# Side-chain edits in an antibody Fv designed against PTS sugar transporter subunit IIA

The target is PTS sugar transporter subunit IIA from Vibrionaceae.

Target sequence: MVIQISGGRVIATMHEVMVKLQENRATLQAQVDDISILAAAKMLVVSGGSINWSISLETDENVQALSDATGIAAKE

Starting Fv, with the heavy and light chains each numbered sequentially: VH: EVQLVQSGAEVKKPGESLKISCKGSGYTFTAYKMAWVRQMPGKGLEWMGMINAKELDSRYSPSFQGQVTISADKSITTAYLQWSSLKASDTAMYYCARLSSSLGKAMSYWGQGTLVTVSS VL: DIVMTQTPLSSPVTLGQPASISCRSSQSLQFLSPTIYLSWLQQRPGQPPRLLIYKLSNRASGVPDRFSGSGAGTDFTLKISRVEAEDVGVYYCMQNDNYPYTFGGGTKVEIK

Computed backbone of the complex, before any changes:
């Protein structure tokens, strides 16, 4: 699954999520077991790994697409 | 020992409802996801969907979305597959299978199957 | 959905001889990481499916070492080095990289 966001894209499987930020050529990666999806805030949140990070998913459609791709239920 | 024991064979008519079960034992039921797989007579395997036994949220293959309901009751460690209105094309063997994260979310344990026959 | 294509449909083999089963995916299973989430299942006559191989090449518990899996990209192979009578059944490849899980059409192994 590839999800378009402002300035990049979120790429997800049932095993991992990767965020590629185009302008900065930055890549963020997490295992699905370390992610949370916040429906009200429209946020992908990663904790429990080497570093903690979060990024806006911007829309309810993107929240649902990420939840479907990863199998992680959105909270809130 | 991990065991998945399914409910017995069913003979039904089109339009009738049905709920079949899969009872898990020998493991922590809420720690694992449970999948349902259809095998039509003489055909291959089709993944129907799964349930997270902890959160009780279900996910479906697009081919089965809106066609069946997957649910669970964690107090009796049981997952369910149900139809509100059976069709003759629902005639198949139905398996439950437990996902194992340590095996890359492969379906590592399988129930014995429930044969559902739908005929007028 | 990722389409899994198996060949051959039927593989009659002489006891003690090798068997080789091919599986091809409609897109690479090496998408985000080098780990390939490709499984092989065995279904003996009248029995439920049984996991043989997970993550491309790892044998599940209790699976004899005559079974081996290999492959890369979109092309995957299950080999049985010496077929035994108990190996009769249908073999399925399955991808568990992306939802929905999808299976190959199956390959029937039988003794000739």
């Amino acid at each position: 699954m590839v999800i378009q966001i402002s300035g990049g894209r979120v790429i997800a499987t049932m095993h991992e999520v990767m965020v590629k930020l185009q302008e900065n050529r930055a890549t963020l990666q997490a295992q699905v077991d370390d992610i949370s999806i916040l429906a009200a805030a429209k946020m992908l949140v990663v904790s429990g790994g080497s570093i903690n990070w979060s990024i806006s998913l911007e829309t309810d459609e993107n929240v649902q697409a990420l939840s479907d791709a990863t199998g992680i239920a959105a909270k809130e | 020992e991990v065991q998945l024991v399914q409910s017995g064979a069913e003979v039904k008519k089109p339009g009738e409802s049905l709920k079949i079960s899969c009872k898990g034992s020998g493991y922590t039921f809420t720690a694992y996801k449970m999948a349902w797989v259809r095998q039509m007579p003489g055909k291959g395997l089709e993944w129907m969907g799964m349930i997270n036994a902890k959160e009780l949220d279900s996910r479906y293959s697009p081919s089965f979305q809106g066609q069946v309901t997957i649910s669970a009751d964690k107090s009796i460690t049981t997952a369910y597959l149900q139809w509100s209105s059976l069709k003759a094309s629902d005639t198949a063997m139905y398996y439950c299978a437990r996902l194992s994260s340590s095996l890359g979310k492969a379906m590592s344990y399988w129930g014995q199957g429930t044969l559902v026959t739908v005929s007028s | 959905d990722i389409v899994m294509t198996q060949t051959p449909l039927s593989s009659p083999v002489t006891l003690g001889q090798p068997a080789s089963i091919s599986c091809r995916s409609s897109q690479s299973l090496q998408f985000l990481s080098p780990t390939i989430y490709l499984s092989w299942l065995q279904q003996r006559p009248g029995q439920p499916p049984r996991l043989l191989i997970y993550k491309l090449s790892n044998r599940a518990s209790g699976v004899p070492d005559r079974f081996s899996g290999s492959g890369a990209g979109t092309d995957f192979t299950l080999k049985i080095s010496r077929v035994e009578a108990e190996d009769v059944g249908v073999y399925y490849c399955m991808q568990n990289d992306n939802y929905p899980y999808t299976f190959g059409g199956g390959t029937k192994v039988e003794i000739k």

Every structure here is predicted, and each effect on binding is judged from the computed interface rather than measured.

## Step 1: light Asp97→Tyr

The starting design is the first parent sequence. Its light Asp97, in CDR-L3, makes a backbone-to-backbone hydrogen bond with target Met14, which lies in a loop.

Tyrosine gives a predicted loss, and the parent sequence stays. The variant cannot be placed reliably on the target, so its contacts are unknown. Tyrosine has the same backbone groups as aspartate, but its broad, rigid ring may keep the loops from approaching closely enough to use them.

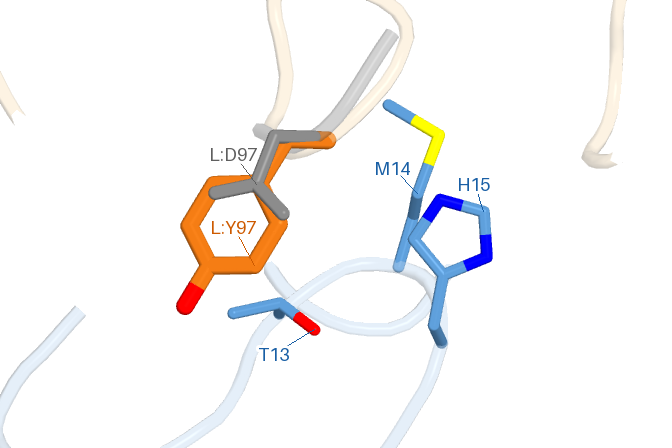
Light Asp97→Tyr overlaid on the parent pose near target Thr13, Met14 and His15, with the old side chain gray, the new one orange and target residues blue. The close-ups each come from a single predicted structure, whose polar contacts are dashed; the text goes by what most predictions agree on, which may be fewer bonds.

## Step 2: light Tyr37→Glu

Light Tyr37, in CDR-L1, rests against target His15. Glutamate replaces its aromatic ring with a flexible, negatively charged side chain.

Predicted binding is reduced, and the edit is dropped. No dependable arrangement of the complex emerges. Glutamate can pair with a protonated histidine, but histidine is often neutral, and the lost ring surface probably matters more here.

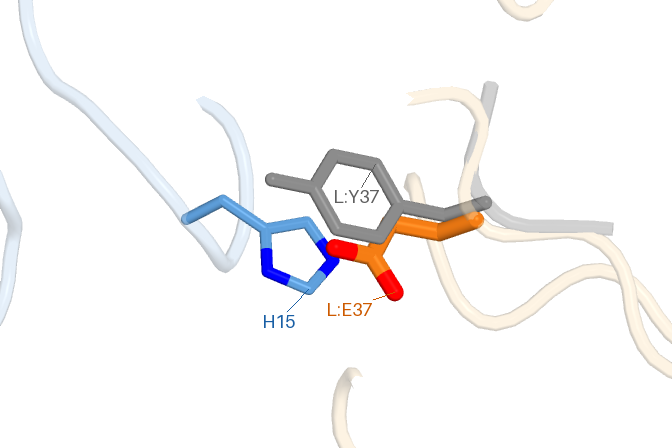
Light Tyr37→Glu overlaid on the parent pose beside target His15.

## Step 3: light Asn96→Met

Light Asn96, in CDR-L3, touches target Met14 and hydrogen-bonds through its own backbone to target His15. Methionine offers a longer, nonpolar side chain.

The variant is a poorer predicted binder and is set aside. Its position on the target is uncertain. A hydrophobic neighbour helps only if it fits, and there may be little spare room beside target Met14.

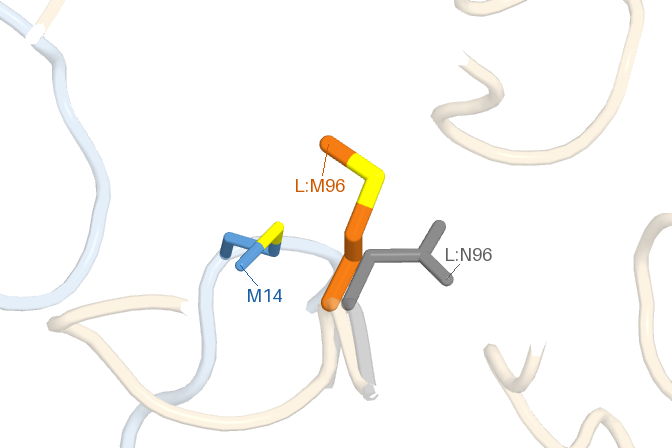
Light Asn96→Met overlaid on the parent pose beside target Met14.

## Step 4: light Asn96→Leu

The same asparagine, in contact with target Met14 and His15, now becomes leucine, which is similar in shape but has no polar amide.

This is also a predicted loss, so asparagine stays. The modelled complex is again too uncertain to interpret. Since a closer match in shape also falls short, length alone seems an incomplete explanation, and the amide may help hold CDR-L3 in position.

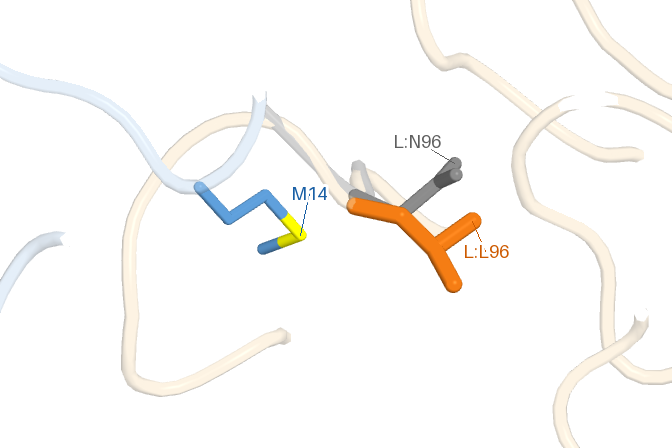
Light Asn96→Leu overlaid on the parent pose beside target Met14.

## Step 5: light Tyr37→His

Light Tyr37 lies against target His15. Histidine keeps an aromatic ring there, though a smaller and more polar one.

Predicted binding is reduced, and tyrosine is retained. There is no trustworthy structure to inspect. Taken with the glutamate variant, the result suggests that the site needs something more specific than aromaticity, perhaps tyrosine's size or its hydroxyl.

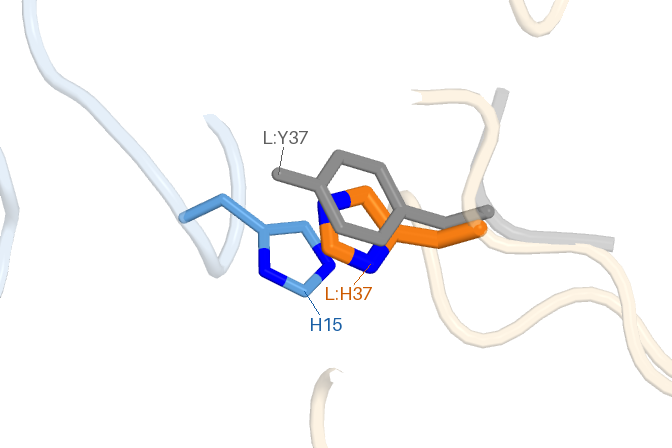
Light Tyr37→His overlaid on the parent pose beside target His15.

## Step 6: light Ser33→His + light Asn98→Val

Light Ser33, in CDR-L1, hydrogen-bonds to target Glu16. Light Asn98, in CDR-L3, only grazes target Met1, Ala12, Thr13 and Met14.

Together the edits make a poorer predicted binder, and neither is kept. The prediction does not settle on a clear binding mode. Histidine may crowd target Glu16, or the β-branched valine may distort CDR-L3, but the pair does not separate these possibilities.

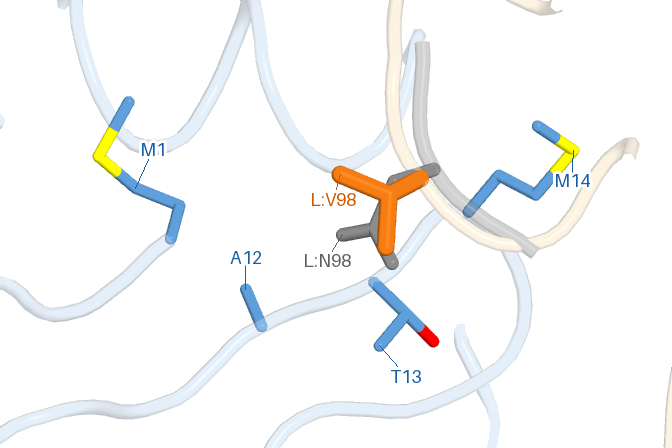
Light Asn98→Val overlaid on the parent pose near target Met1, Ala12, Thr13 and Met14.

## Step 7: heavy Arg59→Lys

Heavy Arg59, in CDR-H2, reaches a target helix. It hydrogen-bonds to the side chain and backbone of target Ser67, forms a salt bridge with target Asp68 and touches target Gly71 just beyond.

Lysine brings a predicted gain, and this variant becomes the parent sequence. In place of arginine's contacts, heavy Lys59 makes only a hydrogen bond to the backbone of target Asp68, so the contacts do not explain the gain. Possibly a slimmer side chain of the same charge lets the surfaces meet more comfortably.

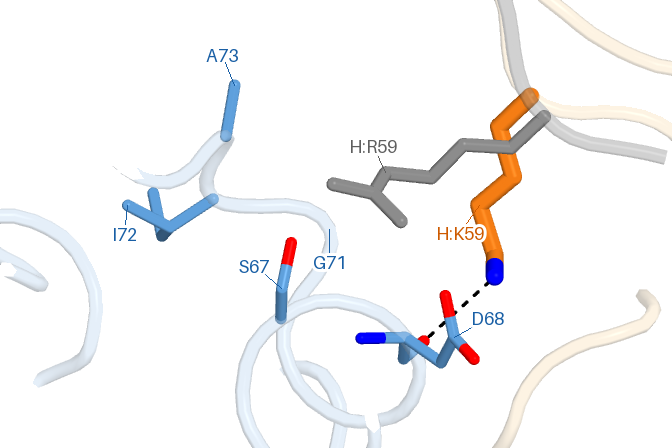
Heavy Arg59→Lys with target Ser67, Asp68, Gly71, Ile72 and Ala73.

## Step 8: heavy Lys33→Ile + light Asn96→Gln

Heavy Lys33, in CDR-H1, makes glancing contact with target Gly71, while the backbone of light Asn96 hydrogen-bonds to target His15. The edits remove a charge from the first and lengthen the second by a methylene group.

The predicted loss is large, and both are discarded. No reliable contacts can be read. Glutamine's extra length may disturb light position 96 even with the amide preserved, although the heavy-chain edit could equally be responsible.

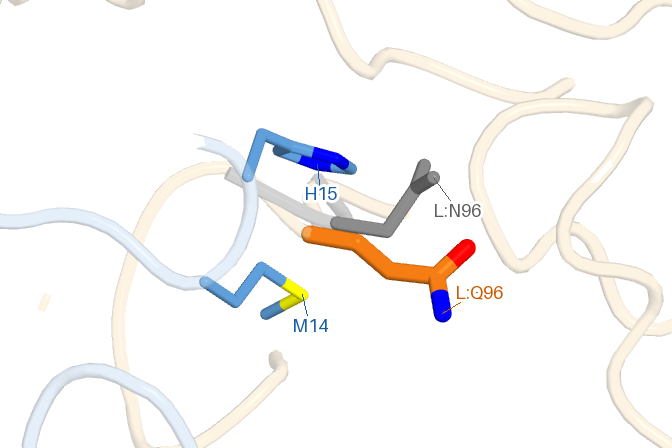
Light Asn96→Gln overlaid on the parent pose near target Met14 and His15.

## Step 9: light Ser33→Gly + light Tyr37→Phe

Light Ser33 hydrogen-bonds to target Glu16, and light Tyr37 sits against target His15. Each edit removes a hydroxyl from CDR-L1.

Predicted binding is sharply reduced, so the parent sequence stands. The Fv finds no convincing placement on the target. Either hydroxyl might matter, or glycine might loosen the loop, and this step alone cannot tell which.

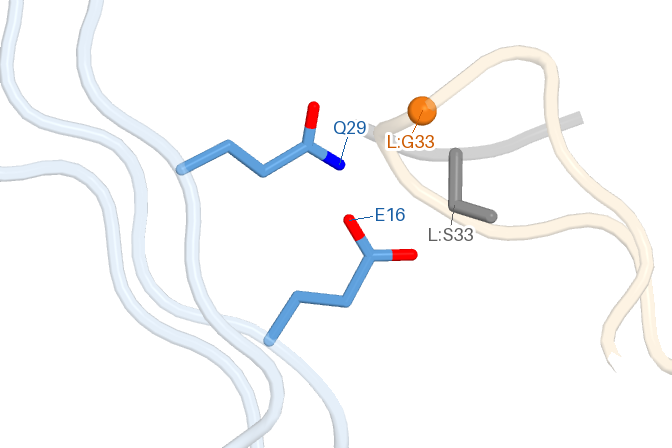
Light Ser33→Gly with target Glu16 and Gln29.

## Step 10: light Ser33→Gly + light Tyr101→Val

Glycine again replaces the serine that hydrogen-bonds to target Glu16. Its partner edit now shrinks light Tyr101, a CDR-L3 residue lying against target Met14.

This pair is a better predicted binder, and both edits enter the parent sequence. Light Gly33 only brushes target Glu16, and light Val101 only brushes target Met14, while light Asn96 regains contact with that methionine. The smaller side chains may let the light-chain loops settle differently, though neither edit can be credited alone.

Because glycine is tolerated here, suspicion for step 9 shifts toward light Tyr37→Phe, although that edit is not tested by itself.

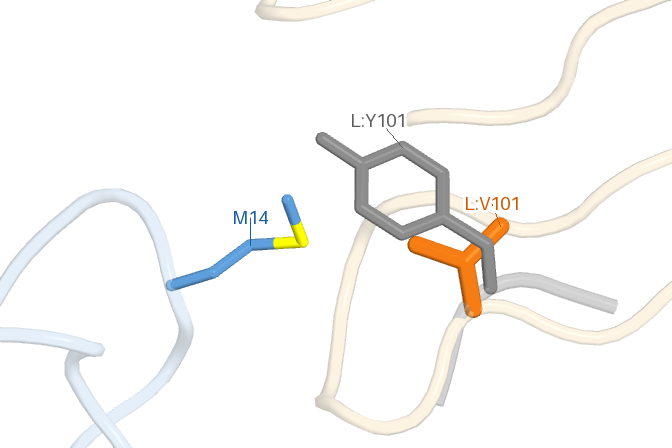
Light Tyr101→Val beside target Met14.

## Step 11: heavy Asp57→Glu + light Tyr99→Gly

Heavy Asp57, in CDR-H2, touches target Ala73. Light Tyr99, in CDR-L3, spans target Met14, Thr70 and Gly71.

The result is a much poorer predicted binder, and neither edit is carried forward. Its binding geometry is unresolved. Lengthening an acid is a modest change, whereas glycine removes a ring that bridges separate stretches of the target, so the light-chain edit is the likelier cause.

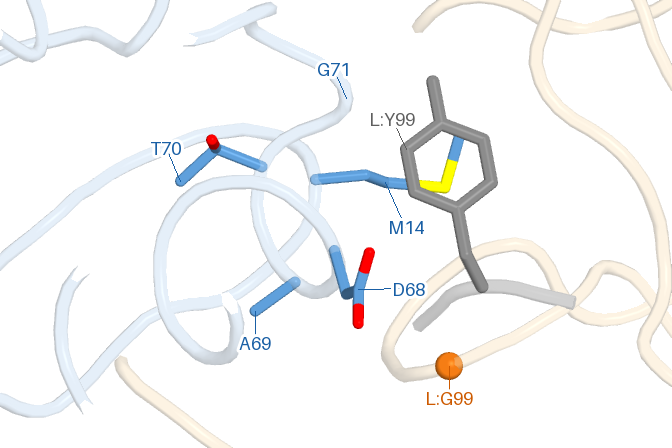
Light Tyr99→Gly overlaid on the parent pose near target Met14, Asp68, Ala69, Thr70 and Gly71.

## Step 12: light Asp97→Arg

Light Asp97 meets target Met14 through a hydrogen bond between their backbones. Arginine reverses the charge and extends the side chain.

Predicted binding is improved, and arginine joins the parent sequence. It keeps the backbone bond and adds contact with target Thr13. Elsewhere, heavy Lys59 trades its bond to the backbone of target Asp68 for one to target Ser67 and lies against both residues, while light Leu32 loses contact with target Ile11 and Thr13.

A long, flexible side chain may fit along target Thr13 where the tyrosine ring of step 1 does not. The change in charge and the wider rearrangement could also contribute.

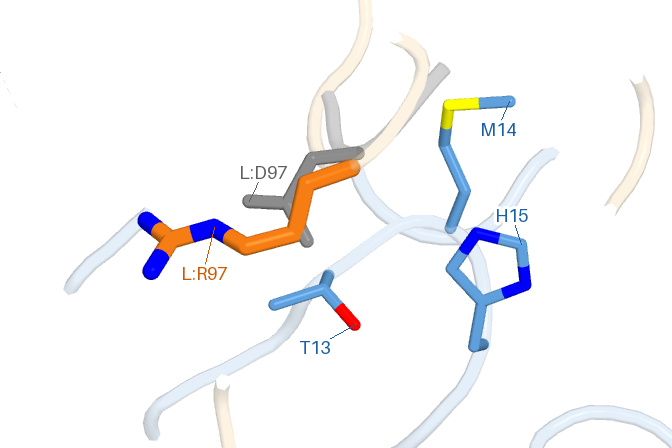
Light Asp97→Arg with target Thr13, Met14 and His15.

## Step 13: light Asn98→Arg

Light Asn98 makes only faint contact with target Met1, Ala12, Thr13 and Met14. The edit puts another arginine directly beside light Arg97.

A large predicted loss follows, and asparagine is kept. The complex is too uncertain to show why. Arginine may be too bulky here or may repel its neighbour, and the asparagine may help shape the loop. A residue with little direct contact is not necessarily free to vary.

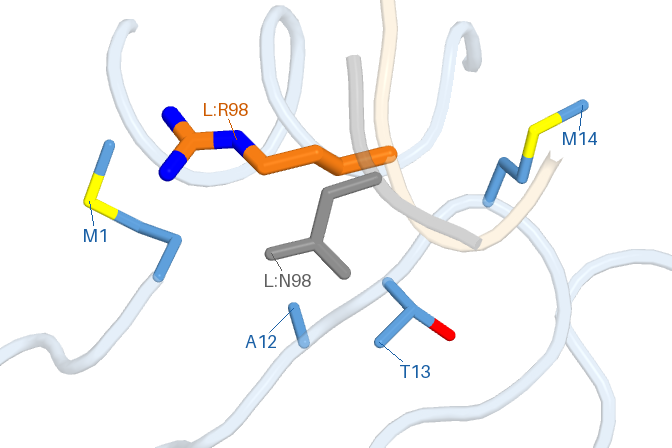
Light Asn98→Arg with target Met1, Ala12, Thr13 and Met14.

## Step 14: light Arg97→Lys

Light Arg97 lies along target Thr13 and shares a backbone hydrogen bond with target Met14. Lysine is also long and positive, but ends in an amine.

Predicted binding is essentially unchanged, and the parent sequence keeps arginine. Lysine reproduces both interactions. This suggests that the position favors a flexible, positively charged side chain, with no special need for the guanidinium group.

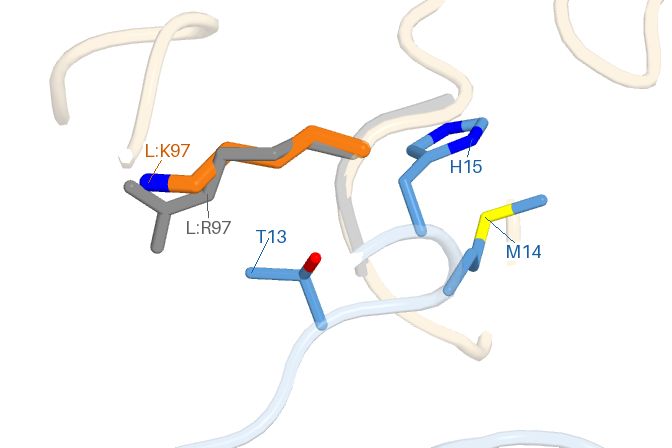
Light Arg97→Lys with target Thr13, Met14 and His15.

## Step 15: light Phe31→His

Light Phe31, in CDR-L1, covers target Ile11, Thr13, Glu16 and Met18, a patch formed mostly by strands. Histidine offers a smaller ring that can form hydrogen bonds.

The variant is a far poorer predicted binder and is not kept. Light His31 touches and hydrogen-bonds to target Thr13 and Glu16 but no longer reaches target Ile11 or Met18. Heavy Lys59 also loses its packing against target Asp68. The new polar bonds, which must compete with water, apparently cannot repay the lost hydrophobic contact.

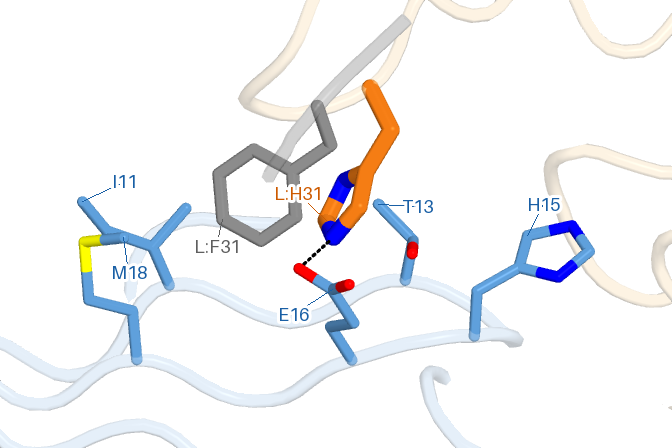
Light Phe31→His with target Ile11, Thr13, His15, Glu16 and Met18.

## Step 16: light Tyr99→Gly

In the current parent sequence, light Tyr99 rests on target Met14 and Thr70. Glycine now replaces it with no accompanying edit.

Predicted binding is greatly reduced, so tyrosine stays. Light Gly99 forms a backbone-to-backbone hydrogen bond with target Ala69, but the ring's contacts vanish. Heavy Lys105, in CDR-H3, stops packing against target Met14 and gains a salt bridge to target Asp33, while heavy Met50 reaches target Gly71. Light Phe31 loses target Met18, and light Leu32 loses target Gln29.

Such scattered changes suggest that the ring helps seat the whole Fv. Its removal could also account for step 11, leaving the effect of heavy Asp57→Glu unknown.

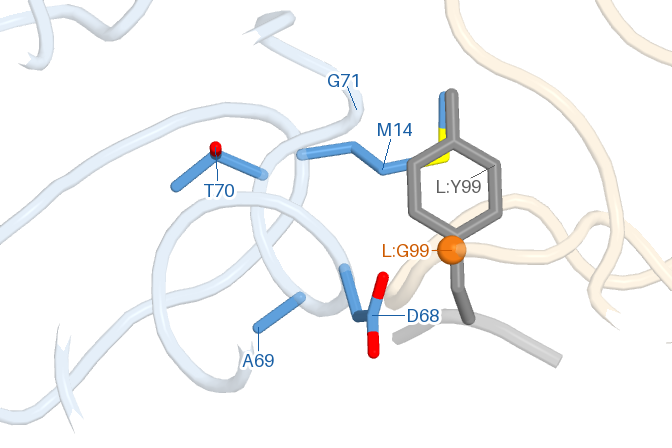
Light Tyr99→Gly with target Met14, Asp68, Ala69, Thr70 and Gly71.

## Step 17: light Tyr99→Gln

The tyrosine that bridges target Met14 and Thr70 becomes glutamine, which retains some reach and can form hydrogen bonds.

This too is a large predicted loss, leaving the parent sequence as it is. Light Gln99 still touches target Met14 and hydrogen-bonds to the backbone of target Asp68, but it misses target Thr70. Heavy Lys105 and light Asn96 both lose their packing against target Met14. As with glycine, a new hydrogen bond seems a poor substitute for a broad ring.

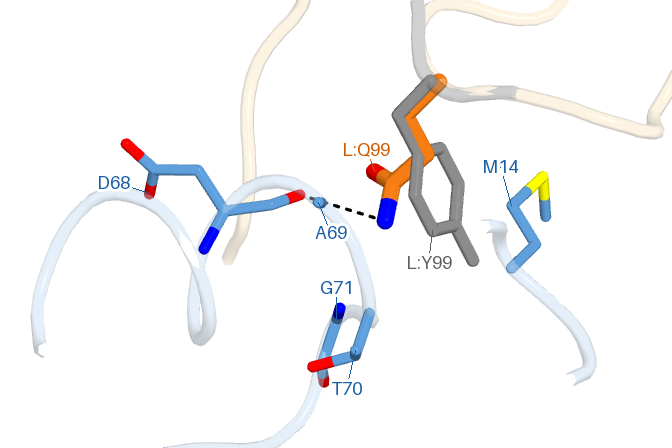
Light Tyr99→Gln with target Met14, Asp68, Ala69, Thr70 and Gly71.

## The resulting design

The best design overall is the variant from step 12, carrying heavy Arg59→Lys + light Ser33→Gly + light Asp97→Arg + light Tyr101→Val. It is a far better predicted binder than the start, although confidence in its modelled interface is only moderate.

Final sequence: VH: EVQLVQSGAEVKKPGESLKISCKGSGYTFTAYKMAWVRQMPGKGLEWMGMINAKELDSKYSPSFQGQVTISADKSITTAYLQWSSLKASDTAMYYCARLSSSLGKAMSYWGQGTLVTVSS VL: DIVMTQTPLSSPVTLGQPASISCRSSQSLQFLGPTIYLSWLQQRPGQPPRLLIYKLSNRASGVPDRFSGSGAGTDFTLKISRVEAEDVGVYYCMQNRNYPVTFGGGTKVEIK

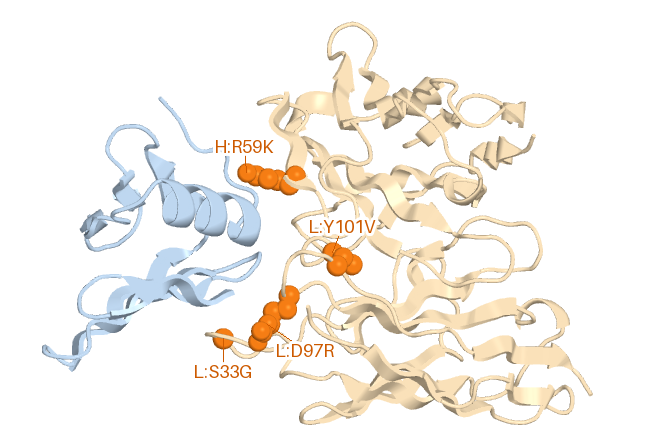
The whole final complex, with the target pale blue, the binder pale orange and side chains that differ from the start shown as orange spheres.

## What this target wants from a binder

The predictions favor a binder that surrounds the target loop from Thr13 to His15, especially Met14, with aromatic residues close by. Light position 31 favors phenylalanine over the hydrophobic target Ile11 and Met18, light 37 favors tyrosine against target His15, and light 99 favors tyrosine between target Met14 and Thr70. Hydrogen bonds from the backbones of light 96 and 97 secure the same loop. Heavy Lys105 also holds it, though no edit tests that residue.

At light 97, arginine and lysine are about equally favored beside target Thr13. At heavy 59, lysine is preferred to arginine, and in the final model it hydrogen-bonds to target Ser67 and forms a salt bridge with target Asp68. The small residues glycine at light 33 and valine at light 101 are favored as a pair.

The predictions argue for keeping asparagine at light 96 and 98, and against nonpolar replacements at light 96, tyrosine at light 97 or arginine at light 98. Above all, they disfavor trading the rings at light 31, 37 and 99 for smaller or more polar residues, even when the trade creates new hydrogen bonds.